A helical histidine, set among nonpolar side chains, marked the binding site on CDP-diacylglycerol--glycerol-3-phosphate 3-phosphatidyltransferase from Pseudomonadota. Variants of a 117-residue nanobody were ranked against this target. All structures and effects on binding came from prediction, and none was measured in a laboratory.

Target sequence: MGDPKSMSDDQFLAAFLDSSMPPAGFDHLGHMRAAWLLLQRRPFEDAVAETCNAIARLATRLGVPEKYNRTLSEALVRLMAHGGASNRALSWPDFLAANADLVGDARRVLVRHYSDETLYSEAARECFTAPDRQPLPL

Starting binder: QLQLVESGGGLVQAGGSMRLSCAASGSVINKNMGWHRQAPGKQRELVAAIIGDITVYDDSVKGRFTISRDNTKNTVYLQMNSLKVEDTAVYYCARGGNALIGLNSYWGQGTQVTVSS

Modelled complex:
Amino acid sequence: MGDPKSMSDDQFLAAFLDSSMPPAGFDHLGHMRAAWLLLQRRPFEDAVAETCNAIARLATRLGVPEKYNRTLSEALVRLMAHGGASNRALSWPDFLAANADLVGDARRVLVRHYSDETLYSEAARECFTAPDRQPLPL
Amino acid sequence: QLQLVESGGGLVQAGGSMRLSCAASGSVINKNMGWHRQAPGKQRELVAAIIGDITVYDDSVKGRFTISRDNTKNTVYLQMNSLKVEDTAVYYCARGGNALIGLNSYWGQGTQVTVSS
């Protein structure tokens, strides 16, 4: 309830999904942790939709709904799945270690697939938009 | 405005060690802080990142480099051991954002590391 870093996986996911997550949990690693938990626990397309919808609700609750970008959020979830997030044999720390670029340099990964013009377009912010560069792996 | 200033670079022989420092003008607690490098003729690439207690490394530096921070000095470090000629690059400190607000929003000016054989 207080510090997102001290939450169990169940507590973290519940807070993320019901929009009760404190602001400290609404960061890059927090988005990745929520996506990872859902990819472990849900069919792929459901995990994508639930993660993105929860991020949108959290952005609204935090007073920044205009910062939500569906294509950015969905592309990140799809890239995480390609990186092994659905693999139940891969622990959270091992997943992070195997995907250092998504953790520390996700923009560089995303530009392989999207120009800034496409990714930050109004259309891409509202609805998932296909990449204008290389196809996403999933 | 956040400012990041790297120091500690220079010339070192292969097999040697060096520590880079990144002094931040603001808090680094629980921020996505990282070190990146750009070798001549190559694109800038991630070396290591630290977020809270989580550290991640590029495969080429695992076991040789260690990222750490000192929250009281607002400073992030990169300890580089067993240096190879291939580690020669300009090293940049960066603070990243998140998927909603943009990623890698702030960069330092860079510090040159040259590893001689």

Numbering ran sequentially along each chain, without an antibody scheme. That histidine, target H31, lay against L100 of the binder's CDR3, while CDR2 covered target L29, L96, A100 and V103. Each mutant was compared with its parent, the best design up to that point.

## Mutant 1: Y57G

Carrying Y57G, the nanobody was predicted to be a weaker binder than the parent. Framework Y57 had only grazed target A97 and A100, yet the mutant could not be placed reliably on the target. Glycine may have loosened the strand next to CDR2, since such light contacts explained little.

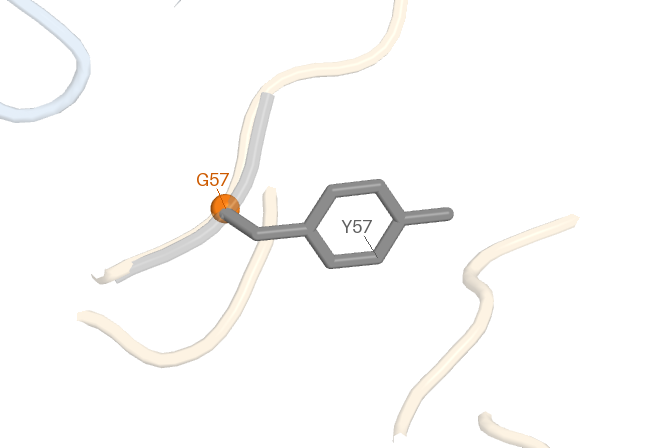
Binder Y57G is shown with the old side chain gray and the new one orange; target residues, blue in other close-ups, are too distant to appear. Here and below, any dashes link polar atoms that lie close in one sampled model; the description keeps to bonds found in a majority of the models.

## Mutant 2: N30F

The computed comparison of N30F with the parent came out worse. In CDR1, N30 had formed a hydrogen bond with target K5. A phenyl ring cannot accept that bond, which may account for the decline, although the mutant gave no dependable complex to inspect.

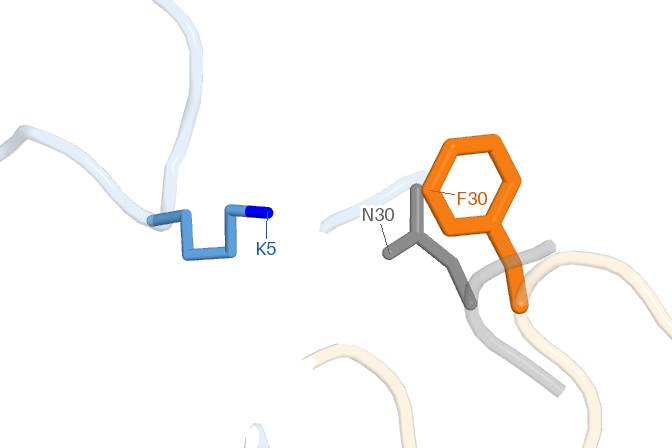
Binder N30F is shown beside target K5.

## Mutant 3: I54F/V56F/N98L

After I54F/V56F/N98L, the binder was expected to hold the target far more loosely than the parent did. In CDR2, I54 had rested on target L29 and L96, and V56 on target L96, A100 and V103. CDR3 N98 had met target D27 and H28. No clear binding mode remained. Crowding by the rings and lost polarity at position 98 were both plausible causes, but they could not be separated.

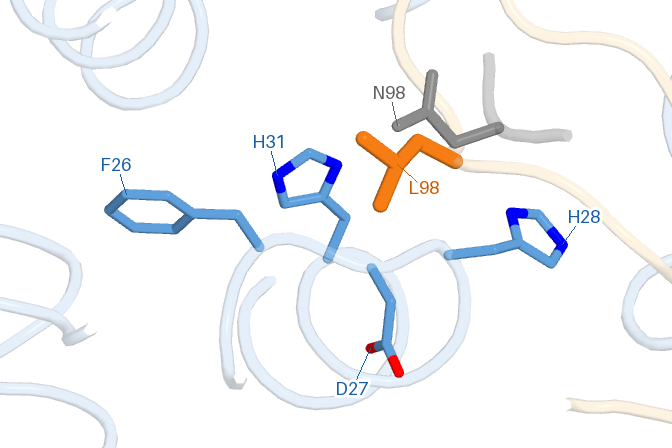
Binder N98L is shown with target F26, D27, H28 and H31.

## Mutant 4: G52A

Relative to the parent, G52A greatly weakened the predicted association. CDR2 G52 had made only marginal contact with target K5, and the alanine mutant had no trustworthy placement. The contacts did not explain so large an effect from a methyl group.

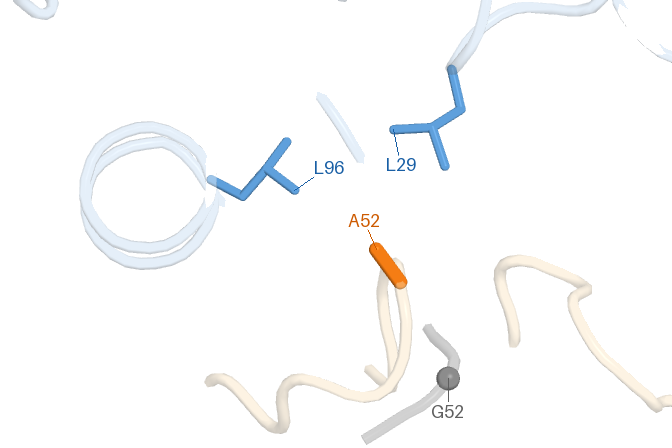
Binder G52A is shown near target L29 and L96, with the old binder overlaid on the new pose.

## Mutant 5: L103H

With L103H, the nanobody was modelled as a stronger binder than the parent, and the mutation was kept. CDR3 L103 had leaned on target A106, R107 and L110, whereas histidine merely brushed target K67. Elsewhere in the loop, L100 gained target L72 and L76, and I101 took over its contact with target F26. The benefit probably came from this repositioning of CDR3 more than from any contact of the histidine itself.

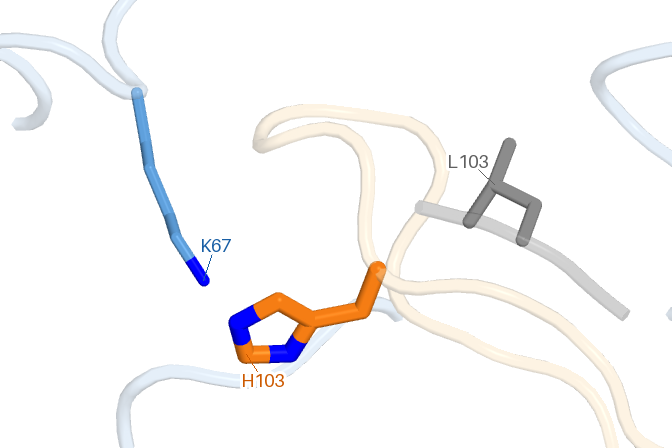
Binder L103H is shown near target K67, with the old binder overlaid on the new pose.

## Mutant 6: I54L

Set against the new parent, I54L ranked far worse in predicted binding. CDR2 I54 had packed against target L96, and the mutant's position on the target was uncertain. Leucine matches isoleucine in size and hydrophobicity but branches farther from the backbone, so the loss suggested that shape mattered here.

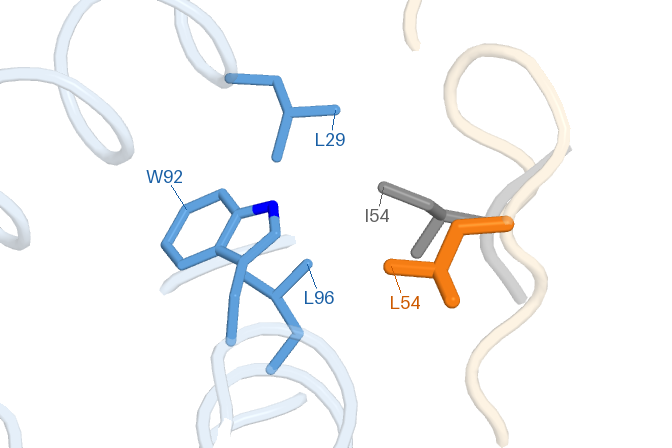
Binder I54L is shown with target L29, W92 and L96.

## Mutant 7: L100N

After L100N, the binder's predicted hold was much looser than the parent's. CDR3 L100 had sat among target H31, L72, S73 and L76, and no convincing complex formed with asparagine. Burying an amide costs its hydrogen bonds to water, which this leucine-lined pocket probably could not repay.

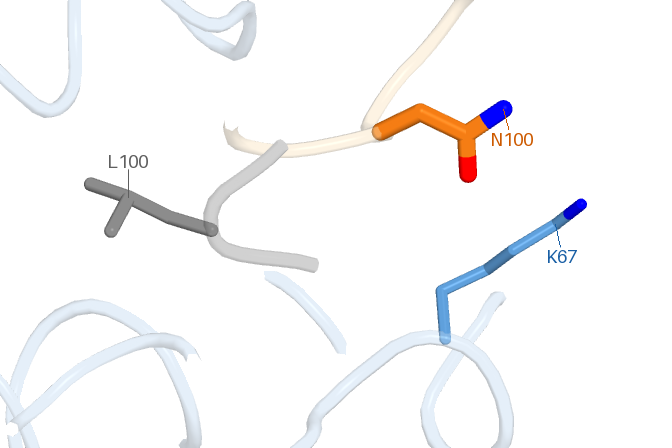
Binder L100N is shown near target K67, with the old binder superposed on the new pose.

## Mutant 8: V56W

Compared with the parent, V56W sharply weakened the modelled association. CDR2 V56 had fitted against target L96, A100 and V103, while the mutant lacked a reliable pose. Tryptophan is hydrophobic too, but it was probably too large for a position so close to the target's helical surface.

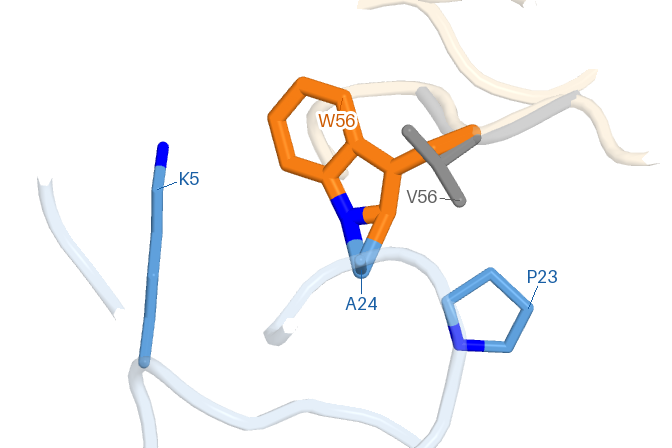
Binder V56W is shown near target K5, P23 and A24, with the old binder superposed on the new pose.

## Mutant 9: I101W

Carrying I101W, the nanobody was predicted to bind far more weakly than the parent. CDR3 I101 had contacted target F26 and K67. The mutant's binding mode was unresolved, but a bulky indole may have disturbed the seating of the loop and its neighbouring L100.

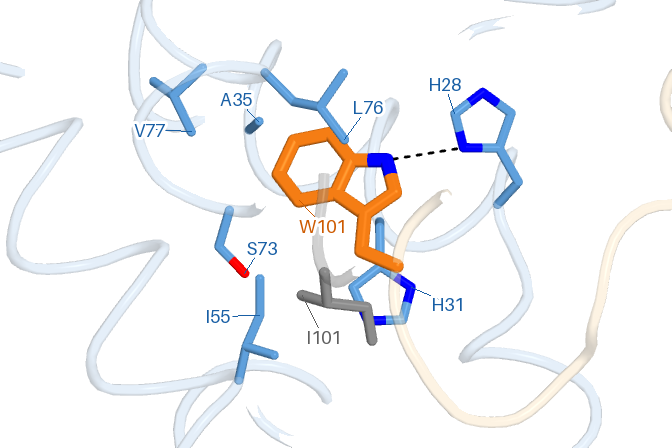
Binder I101W is shown among target H28, H31, I55, S73 and L76, with the old binder overlaid on the new pose.

## Mutant 10: L100F

The computed comparison of L100F with the parent came out far better, and the mutation was carried forward with L103H. Leucine had touched target H31, L72, S73 and L76. Phenylalanine kept H31 and L76, reached target H28 and M32, and made a backbone hydrogen bond to S73.

Nearby, binder N98 gained hydrogen bonds to target H31 and the F26 backbone, and the backbone of binder A99 bonded to target H28. Binder I101 lost its contacts with target F26 and K67. The ring appeared to fill the pocket more completely and to align the loop with the polar groups at its rim.

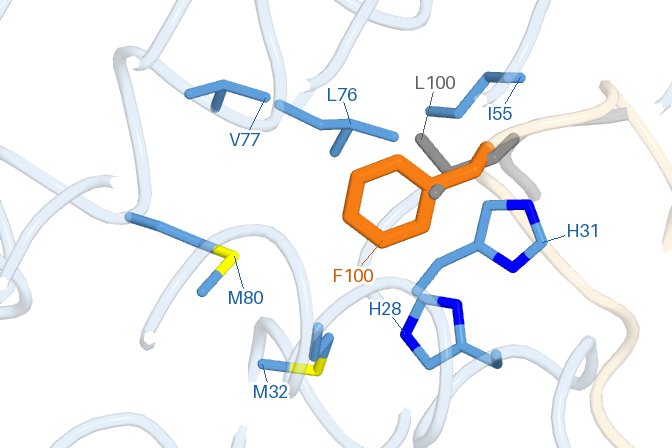
Binder L100F is shown among target H28, H31, M32, I55, L76, V77 and M80.

## Mutant 11: I51V/G52Y/I54V

After I51V/G52Y/I54V, the binder was expected to hold the target more tightly than the parent did, and all three CDR2 mutations were retained. Where glycine had scarcely reached target K5, Y52 lay against K5, D27 and L29 and formed a hydrogen bond with D27. Binder V51 kept target L29 but lost V103, and binder V54 kept target L96 but lost L29. The backbone bond from binder F100 to target S73 also disappeared. The smaller valines may have made room for the ring, but no mutation could be credited alone.

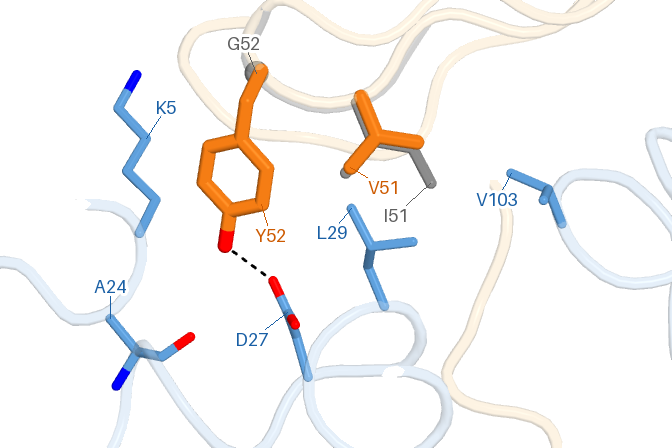
Binder G52Y and I51V are shown with target K5, A24, D27, L29 and V103.

## Mutant 12: N30D/Y57L/N98Y

Relative to the parent, N30D/Y57L/N98Y greatly weakened the predicted association. Binder position 30 exchanged a faint contact with target K5 for one with the like-charged D27. Binder L57 skimmed target A100 and no longer reached A97. Binder Y98 still lay on target D27 and H28 but lacked the asparagine's hydrogen bonds to target F26 and H31. Losing those bonds was a likely contributor, though not an isolated one, and added contacts from binder F100 to target I55 and S73 did not compensate.

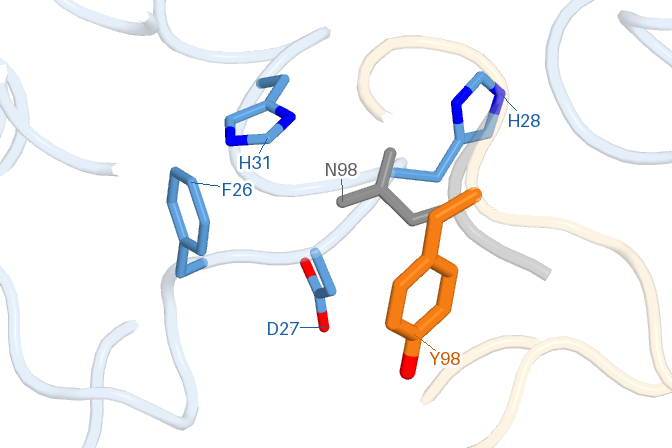
Binder N98Y is shown with target F26, D27, H28 and H31.

## Mutant 13: G97P

With G97P, the nanobody was modelled as a weaker binder than the parent. CDR3 G97 had lightly touched target H28, and proline added only a glancing contact with target R107. With the interface so little changed, the cost may have come from restricting the loop's backbone.

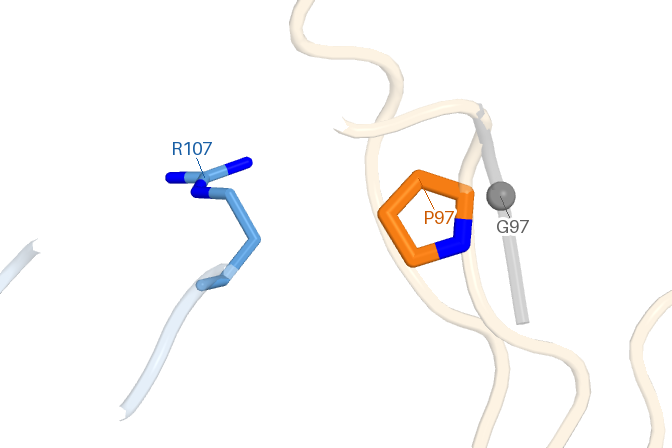
Binder G97P is shown beside target R107.

## Mutant 14: V51A

Set against the parent, V51A was about equivalent in predicted binding and was not adopted. CDR2 V51 had packed against target L29, which alanine only just reached. This packing therefore seemed to contribute little, perhaps because binder Y52 also covered L29.

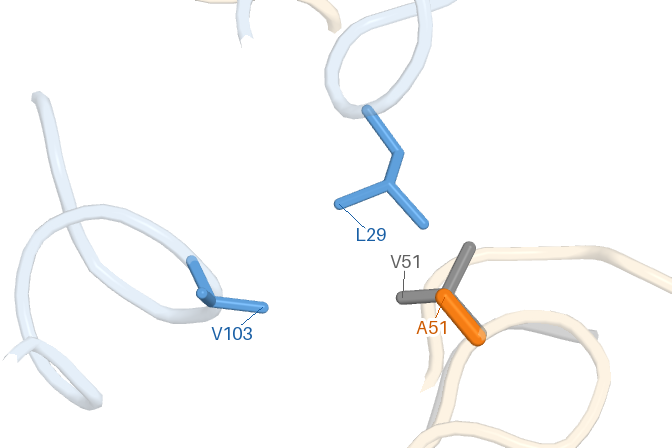
Binder V51A is shown with target L29 and V103.

## Mutant 15: N98P

After N98P, the binder's computed hold was far looser than the parent's. Proline contacted target D27 and H31, but the packing against target H28 and the hydrogen bonds to H31 and the F26 backbone were gone. New contacts from binder D53 to target K5, and from binder F100 to target I55 and S73, did not offset this. The result supported a role for the asparagine's polar bonds, although proline may also have strained CDR3.

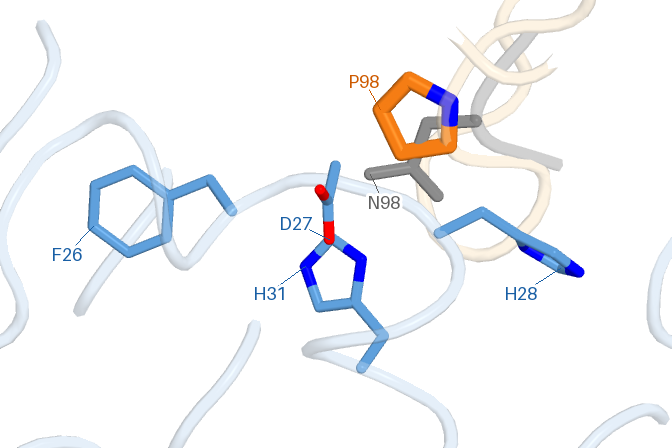
Binder N98P is shown with target F26, D27, H28 and H31.

## Mutant 16: Y52H

Relative to the parent, Y52H left the predicted association essentially unaltered, and tyrosine stayed. Histidine preserved the hydrogen bond to target D27 but gave up the packing against target K5, D27 and L29. Meanwhile, binder V54 gained target L29, and binder F100 gained target I55 and a backbone bond to S73. Either the bond to D27 was the useful feature of this CDR2 position, or the gains balanced the lost packing.

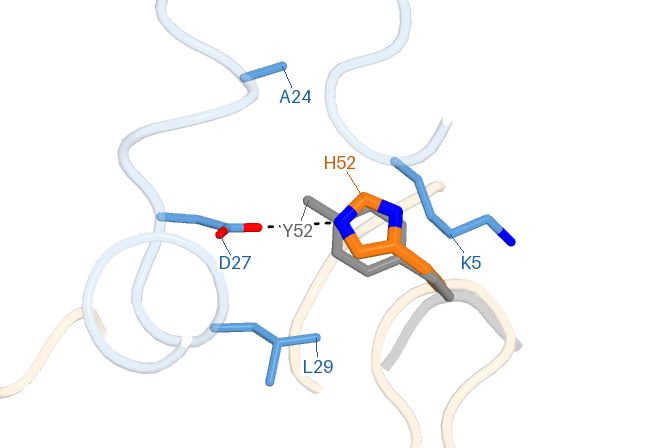
Binder Y52H is shown with target K5, A24, D27 and L29.

## Mutant 17: N32W

Carrying N32W, the nanobody was predicted to be a much weaker binder than the parent. CDR1 N32 had formed a hydrogen bond with the backbone of target V103, whereas tryptophan simply lay against V103 and G104. Framework H36 lost target D105, and framework L46 lost target A100 and G104, while CDR2 made new contacts with target P93 and L96. The large ring seemed to tilt the framework away from the target.

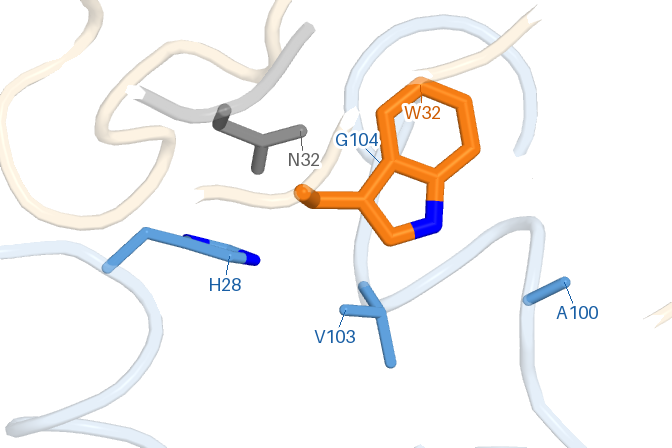
Binder N32W is shown with target H28, A100, V103 and G104.

## Final design and site preferences

The best design was I51V/G52Y/I54V/L100F/L103H. It ranked far above the start in predicted binding, and its interface was modelled with confidence.

Final binder: QLQLVESGGGLVQAGGSMRLSCAASGSVINKNMGWHRQAPGKQRELVAAIVYDVTVYDDSVKGRFTISRDNTKNTVYLQMNSLKVEDTAVYYCARGGNAFIGHNSYWGQGTQVTVSS

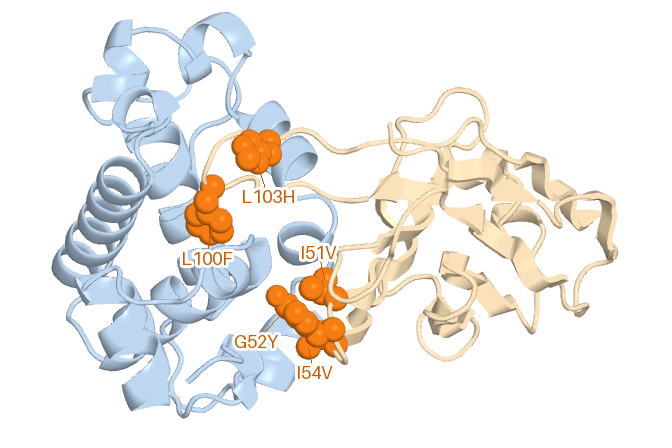
The whole final complex is shown with the target pale blue, the binder pale orange and the side chains that differ from the start as orange spheres.

The predictions favored an interface anchored by CDR3. At binder position 100, phenylalanine suited the pocket of target H28, H31, M32 and L76 much better than leucine, and asparagine fared far worse than leucine. Around that anchor they preferred a hydrogen-bonding asparagine at 98, glycine over proline at 97, and histidine over leucine at 103, the last probably through its effect on the loop.

In CDR2, they favored compact, beta-branched side chains at 54 and 56 against the nonpolar surface around target L96. With valines at 51 and 54, either tyrosine or histidine served at 52, each bonding to target D27, and position 51 tolerated alanine. Binder N32, H36 and L46 completed the interface along target A100 to D105. The changes to avoid on this evidence were tryptophan at binder positions 32, 56 or 101, proline at 97 or 98, and a small polar residue at 100, along with N30F, G52A, I54L and Y57G, each of which lowered predicted binding in the parent where it was tried.